The target was a phasin family protein from Zavarzinia sp.

Target sequence: MTDTATETIKATTEQVKGKIDQALKAFEDAGSSSKETYEAFVSSFNITVKGFEGVSAETAAYTKKAVEDLVAVSKTVVGAKSLREVVDIQNDYTKAAFDNFLAFTNKIGEMTVQFTQEAVEPVSRQLGTVFKKFAQPVA

Starting binder sequence: SKSPAEEALESLEEFAEEPVENPGKHIGEFARKHKAFHVALYKKLLEKFPDDPLYEEVKRIVEN

Computed backbone of the complex, before any changes:
């Protein structure tokens, strides 16, 4: 498992490097603003990578809390003195677990919207700069 | 001595202290331990309430 994960990371890294080189060449072939445009896309990719790292960390934190909460409920259920009490405890847990899942989902959604908006900004700004250059007469 | 349900609970408690390296794998490992706990718990409850309608649910869990 660890060796397979390491090989996957290496292969993915080489693919990303190859795609970056291809994009750079295409931008250099395309025209006069290609370096600034390439840098805008690199900035966008970096923001996107950071966004996914945050989502991954939040998901791990949610998973750990969910496991901890379920263990706590299991301790309470072991001490139950009737079958009705077991059902009541598990029903209350289910309601709380569903609320926590919704909160987690909302948090991920907010993070995704936020980093998507941030990732678009450098490219959007660069496209505006390029448009101004081509829309203005040479002085 | 400890009942099988209490032993399974201790296993769950020990697992809960482990860091989450891969959420999907972590959830899968926990689910297997939690199923073992539920089977042990329901068997304990069936000793106290032998005609309980939950018997069919315990049977399904054990057979899966």
């Amino acid at each position: 498992m660890t060796d397979t994960a390491t090989e996957t990371i290496k292969a993915t890294t080489e693919q990303v490097k190859g795609k970056i080189d291809q994009a750079l060449k295409a931008f250099e072939d395309a025209g006069s603003s290609s370096k600034e445009t390439y840098e805008a896309f690199v900035s966008s990719f970096n923001i996107t990578v950071k966004g996914f790292e945050g989502v991954s960390a939040e998901t791990a934190a949610y998973t750990k809390k969910a496991v901890e909460d379920l263990v706590a409920v299991s301790k309470t259920v072991v001490g139950a003195k009737s079958l009705r009490e077991v059902v009541d405890i598990q029903n209350d847990y289910t309601k709380a677990a569903f609320d926590n899942f919704l909160a987690f989902t909302n948090k991920i959604g907010e993070m995704t919207v936020q980093f998507t908006q941030e990732a678009v900004e450098p490219v959007s700004r660069q496209l505006g700069t390029v448009f101004k250059k081509f829309a203005q007469p040479v002085a | 001595s400890k009942s099988p349900a209490e032993e399974a609970l201790e296993s769950l408690e020990e697992f809960a202290e482990e860091p989450v390296e891969n959420p999907g794998k972590h959830i899968g490992e926990f689910a297997r331990k939690h199923k073992a706990f539920h089977v042990a718990l329901y068997k304990k409850l069936l000793e106290k309430f032998p005609d309980d309608p939950l018997y069919e649910e315990v049977k399904r869990i054990v057979e899966n």

All structures were predicted, and every statement about binding rests on a computed assessment of those models, not on measurement.

Round 1 changed the starting binder from L to Y at position 12, V to A at 20 and F to Y at 49. Binder L12 had grazed the target's V71 and S74, loop residue V20 had rested on A60, T63 and K64, and F49 had lain against S82. The variant ranked lower than the start. It could not be placed reliably on the target, so the contacts offered no explanation.

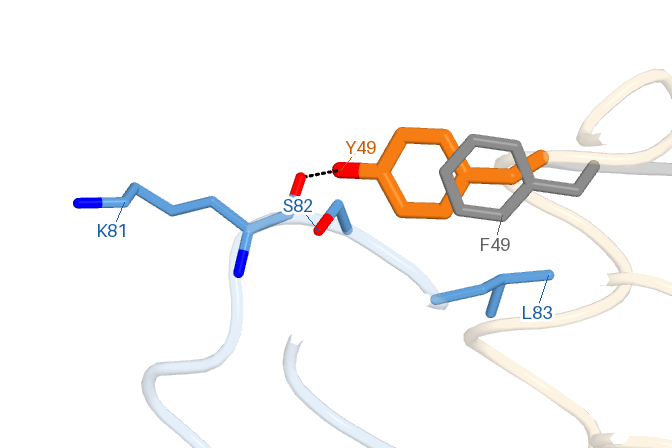
F to Y at binder position 49 near target K81, S82 and L83, with the old side chain gray, the new one orange and target residues blue. The close-ups each come from a single predicted structure, whose polar contacts are dashed; the text counts only contacts that most of the models share.

Round 2 tested L to Q at position 12, F to H at 15 and F to W at 49. Besides the contacts of L12 and F49, this involved F15's light touch on target V67. Predicted binding was impaired, and the start remained the template. The binding mode was again uncertain, and no single change could be blamed.

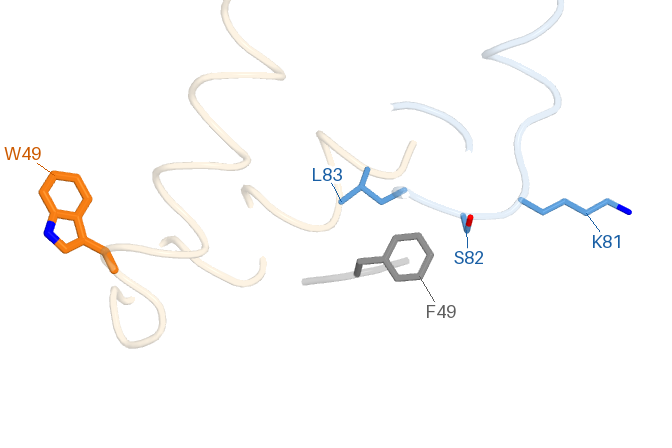
F to W at position 49, overlaid on the earlier pose near target K81, S82 and L83.

Round 3 combined S to D at position 11 with K to R at 35 and 43, none of which had been in steady contact with the target. This design scored above the start and became the template. The new side chains also stayed off the interface, but binder D52 gained a hydrogen bond to the backbone of target L83. Any benefit was probably indirect.

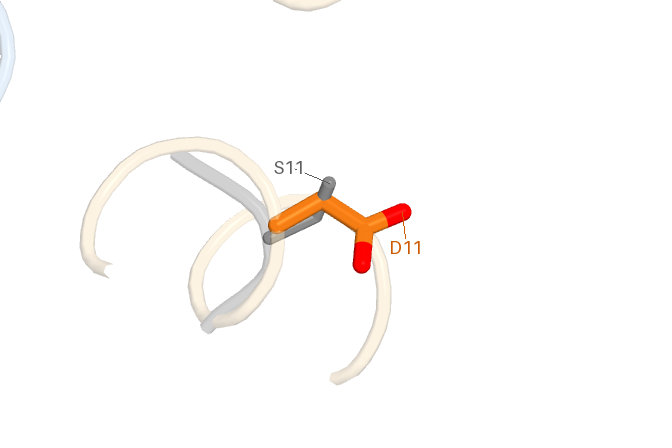
S to D at position 11, with no target residue close enough to draw.

Round 4 made one change, F to Y at position 37 in the binder's second helix, where the ring had contacted target S74 and V78. The variant ranked far higher and was carried forward. The pose shifted, with Y37 packing against L70 and S74 and hydrogen bonding to S74. The binder's first helix gave up its contacts with target K75, including E13's salt bridge, while E13, F15 and A16 settled on V71, T63 and V67, respectively. The added hydroxyl probably favored this new seating, which preserved aromatic packing while providing a partner for the serine.

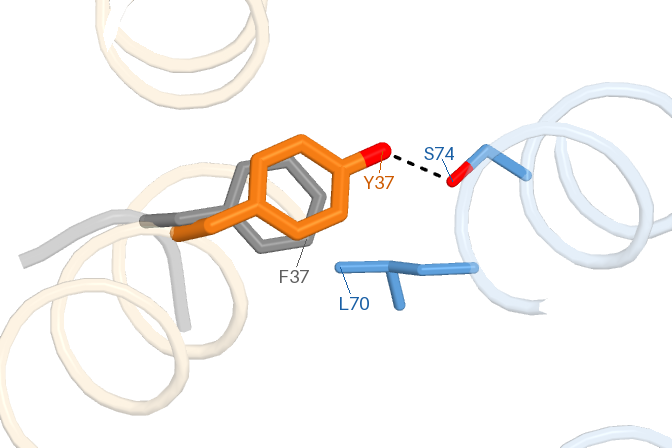
F to Y at position 37 beside target L70 and S74, with the old binder overlaid on the new pose.

In round 5, E to A at position 7 replaced a first-helix residue with no stable target contact. The ranking was essentially unchanged, and the template was kept. The alanine made no contact either, and binder P23's loss of packing on target F52 had little apparent cost.

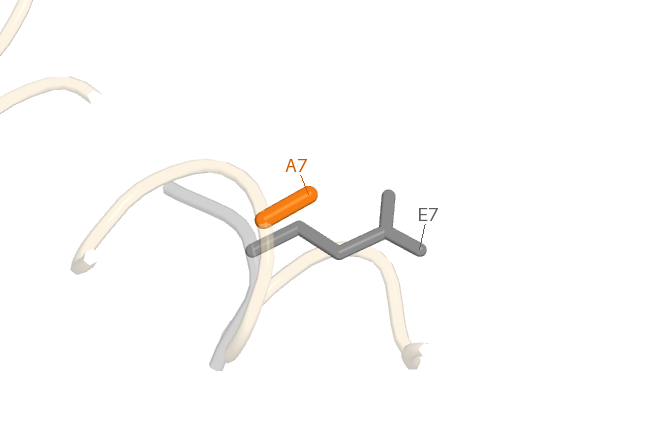
E to A at position 7, with no target residue within drawing range.

Round 6 introduced K to L at position 59, a third-helix site away from the interface. It scored level with the template and was not adopted. Although binder V20 gained a backbone hydrogen bond to target S56, the leucine itself found nothing on the target to pack against.

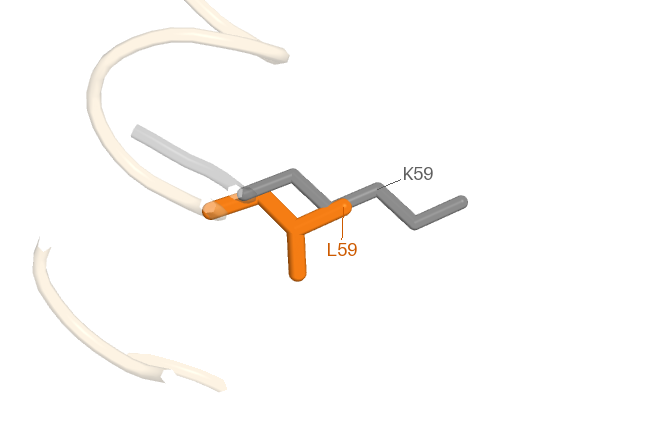
K to L at position 59, with no target residue near enough to show.

Round 7 brought V to S at position 20, H to L at 34 and L to A at 45. In the template, V20 covered target S56, T59 and A60, H34 hydrogen bonded to Y93, and L45 contacted V77 and V86. The result was a much poorer predicted binder. L34 reached target L70, but S20 disengaged, A45 kept only V86, and the first-helix contacts gained in round 4 disappeared. Shrinking two nonpolar side chains plausibly cost more than a new bond from binder K48 to the target's A80 backbone could repay.

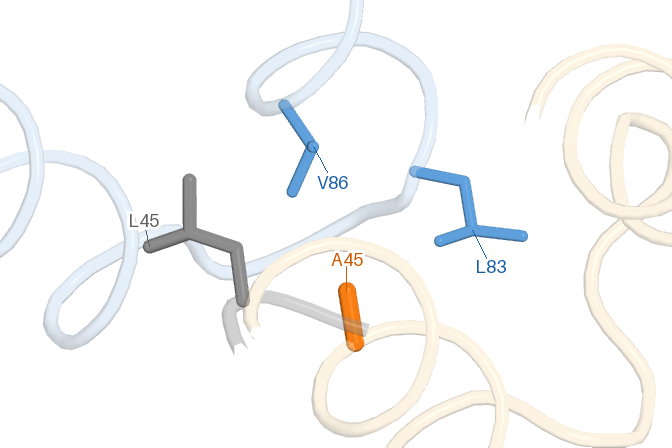
L to A at position 45 near target L83 and V86, with the old binder superposed on the new pose.

Round 8 comprised E to V at position 21, Y to F at 37 and L to R at 46. E21 and L46 had only brushed target F52 and L83, respectively, whereas Y37 had engaged L70 and S74. The variant fell far below the template. V21 and R46 made no lasting contact, and the pose moved as F37 returned to S74 and V78. Binder F15 and A16 lost their packing, and E17 lost its salt bridge to target K64. This resembled round 4 in reverse, making the missing hydroxyl the likeliest cause, though the other changes may have contributed.

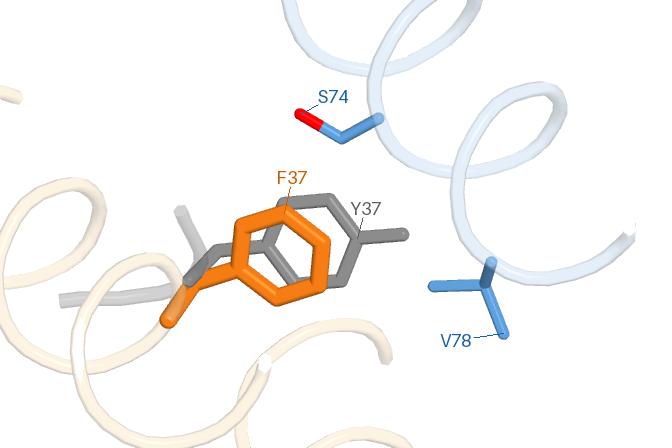
Y to F at position 37 beside target S74 and V78, with the old binder overlaid on the new pose.

Round 9 paired E to R at position 21 and L to A at 46, both at marginal contacts, with F to Q at 30. The F30 ring had sat on target T63, A66 and V67. This combination was predicted to impair binding severely. Q30 hydrogen bonded to the side chain and backbone of T63 but left A66 and V67, and R21 and A46 stayed clear of the target. Binder E13, F15 and H26 also lost packing. The new polar bonds were probably a poor substitute for a ring on this largely nonpolar surface.

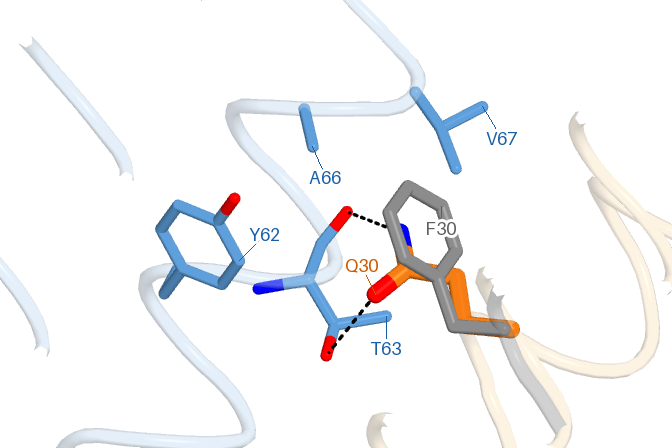
F to Q at position 30 among target Y62, T63, A66 and V67.

Round 10 applied V to E at position 20, Y to F at 37 and H to N at 38. V20 had lain on the target's S56, T59 and A60, Y37 on L70 and S74, and H38 on L70. The design ranked far lower, and no dependable pose emerged. Loss of the tyrosine was a suspect given round 4, but the changes could not be separated.

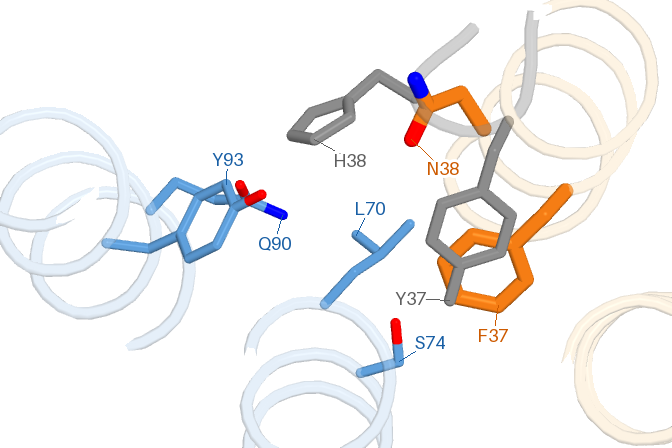
Y to F at position 37 and H to N at 38, with target L70, S74, Q90 and Y93.

The changes in round 11 were E to W at position 13, D to A at 52 and L to Y at 54. E13 had touched target V71, D52 had packed against L83 and bonded to its backbone, and L54 had spanned L83 and R84. A much weaker binder was expected from this set. W13 spread over V67, E68 and V71, and Y54 hydrogen bonded to R84. However, A52 lost the backbone bond and Y54 left L83, suggesting that a looser hold on L83 outweighed the added contacts.

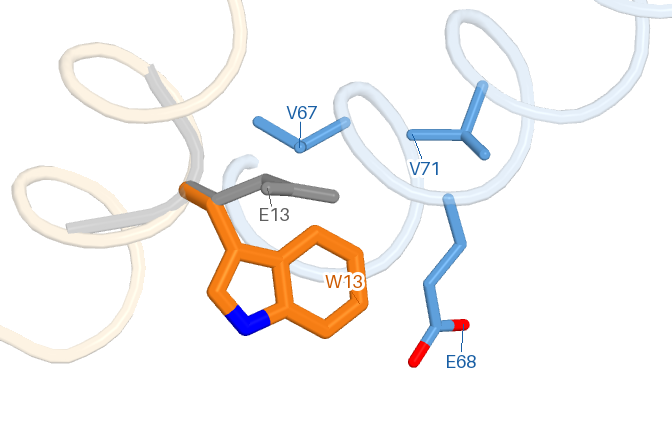
E to W at position 13 with target V67, E68 and V71.

Round 12 altered the first helix with L to Y at position 12, A to G at 16 and E to K at 17. L12 had skimmed target V67 and L70, A16 had packed on V67, and E17 had formed a salt bridge with K64. The variant scored well below the template. Y12 packed against V67 and L70, but G16 made only glancing contact and K17 held none. Glycine may have destabilized the helix, and the lysine was probably repelled by target K64.

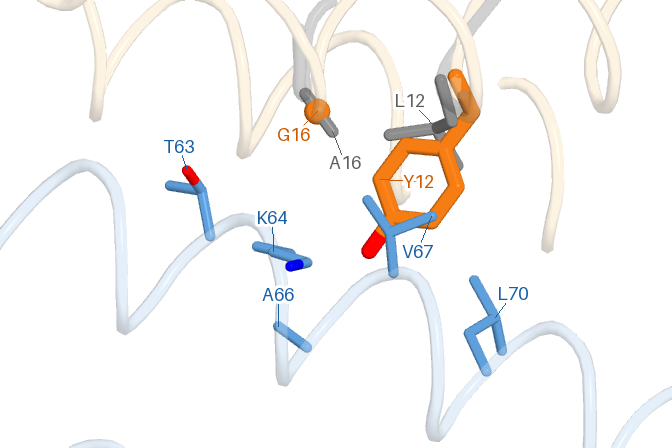
L to Y at position 12 and A to G at 16, facing target T63, K64, A66, V67 and L70.

Round 13 involved P to I at position 23, F to L at 49 and D to M at 52. P23 had contacted target F52, V55 and T59, F49 had covered K81, S82 and L83, and D52 had bonded to the L83 backbone. The ranking dropped sharply. Methionine cannot readily replace aspartate's hydrogen bond, but the model was too uncertain to establish a cause.

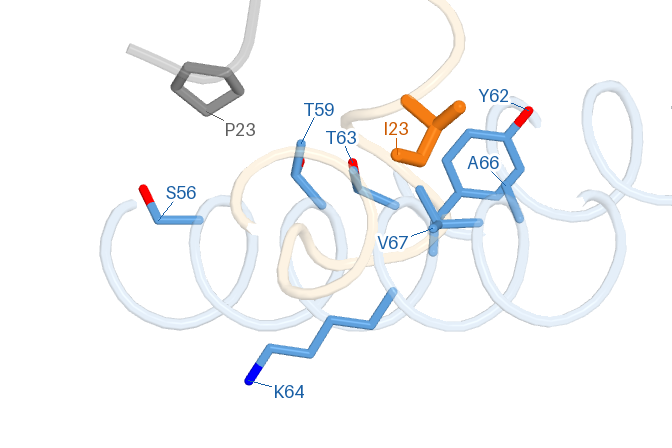
P to I at position 23, overlaid on the earlier pose near target T59, Y62 and T63.

Round 14 made the changes P to A at position 23, H to L at 34 and F to Y at 49. These replaced the residues facing the target's T59 region, Y93 and the K81 to L83 stretch, respectively. The design was a far poorer predicted binder, with no trustworthy placement to interpret. As in round 13, both P23 and F49 had been replaced, so their roles could not be told apart.

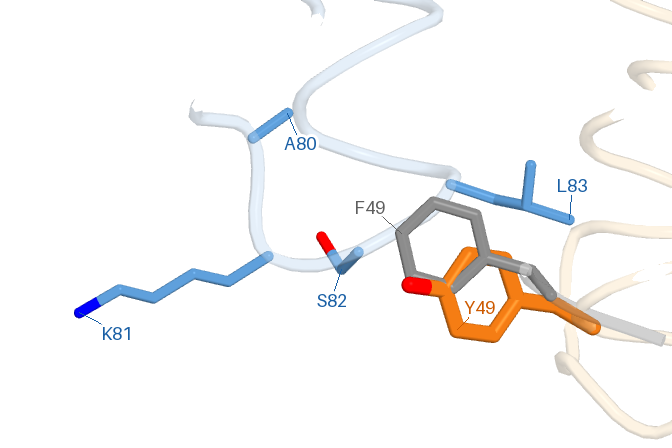
F to Y at position 49 near target A80, K81, S82 and L83.

Round 15 combined E to D at position 6, E to A at 7 and H to L at 34. Neither glutamate had held a target contact, while H34 had hydrogen bonded to Y93. The variant ranked higher and became the template. D6 and A7 remained off the interface, L34 and binder L9 both packed on target L70, and L41 gained V77. Better nonpolar coverage of L70 was the likeliest reason, although the leucine was never tested alone. If so, the losses in rounds 7 and 14 probably came from its companion changes. Y37's hydrogen bond to S74 disappeared, so that bond was apparently not essential.

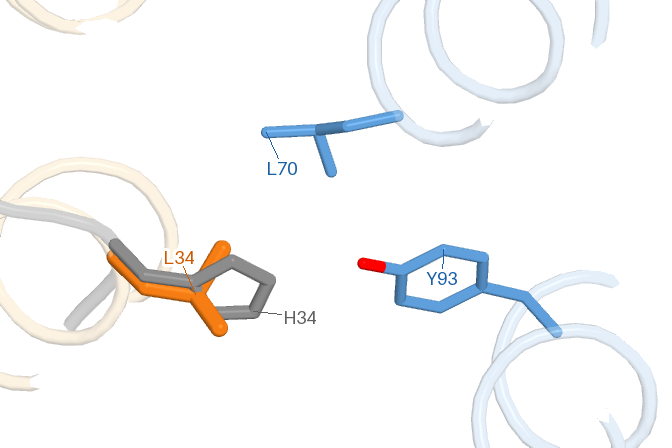
H to L at position 34 with target L70 and Y93.

Round 16 tested L to R at position 54, where the loop leucine had rested on target L83 and R84. This change was predicted to impair binding and was not retained. R54 touched R84 but, like the tyrosine in round 11, not L83. Lost nonpolar packing, perhaps with repulsion between the arginines, was the probable cause.

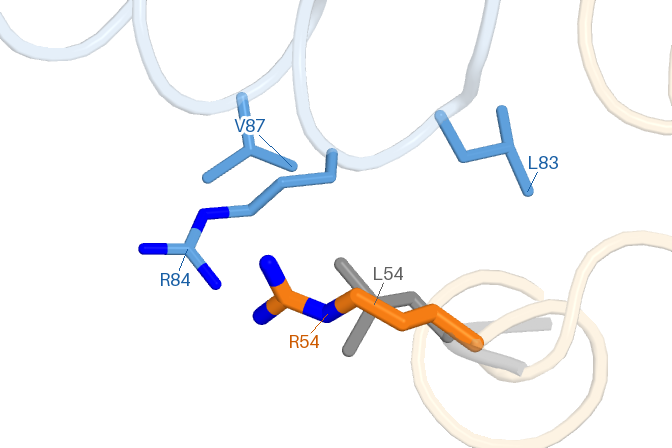
L to R at position 54 near target L83, R84 and V87.

The best design came from round 15 and ranked far above the start, with a confidently predicted interface. It carried the changes from rounds 3, 4 and 15.

Final binder sequence: SKSPADAALEDLEEFAEEPVENPGKHIGEFARKLRAYHVALYRKLLEKFPDDPLYEEVKRIVEN

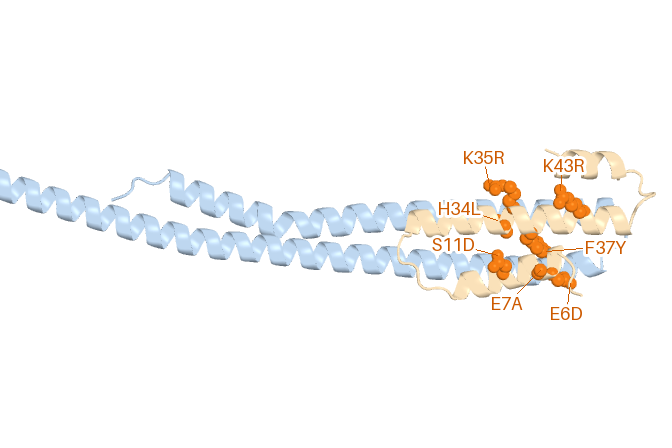
The final complex, with the target pale blue, the binder pale orange and side chains differing from the start as orange spheres.

Overall, the predictions favored nonpolar coverage of the target's helical face from V55 to V77, together with a hold on L83. The best-supported individual preferences were tyrosine over phenylalanine at binder position 37, beside target L70, and leucine at 54, against L83. Evidence from combined changes favored valine at 20 over T59 and A60, an aromatic ring at 30 over T63 and A66, leucine at 34 on L70, and leucine at 45 on V77 and V86. It also supported keeping P23, F49, a helix-friendly alanine at 16, an acid at 17 for target K64, and aspartate at 52 for the L83 backbone. The predictions argued against shrinking these nonpolar contacts, trading them for polar ones, or placing positive charge next to target K64 or R84.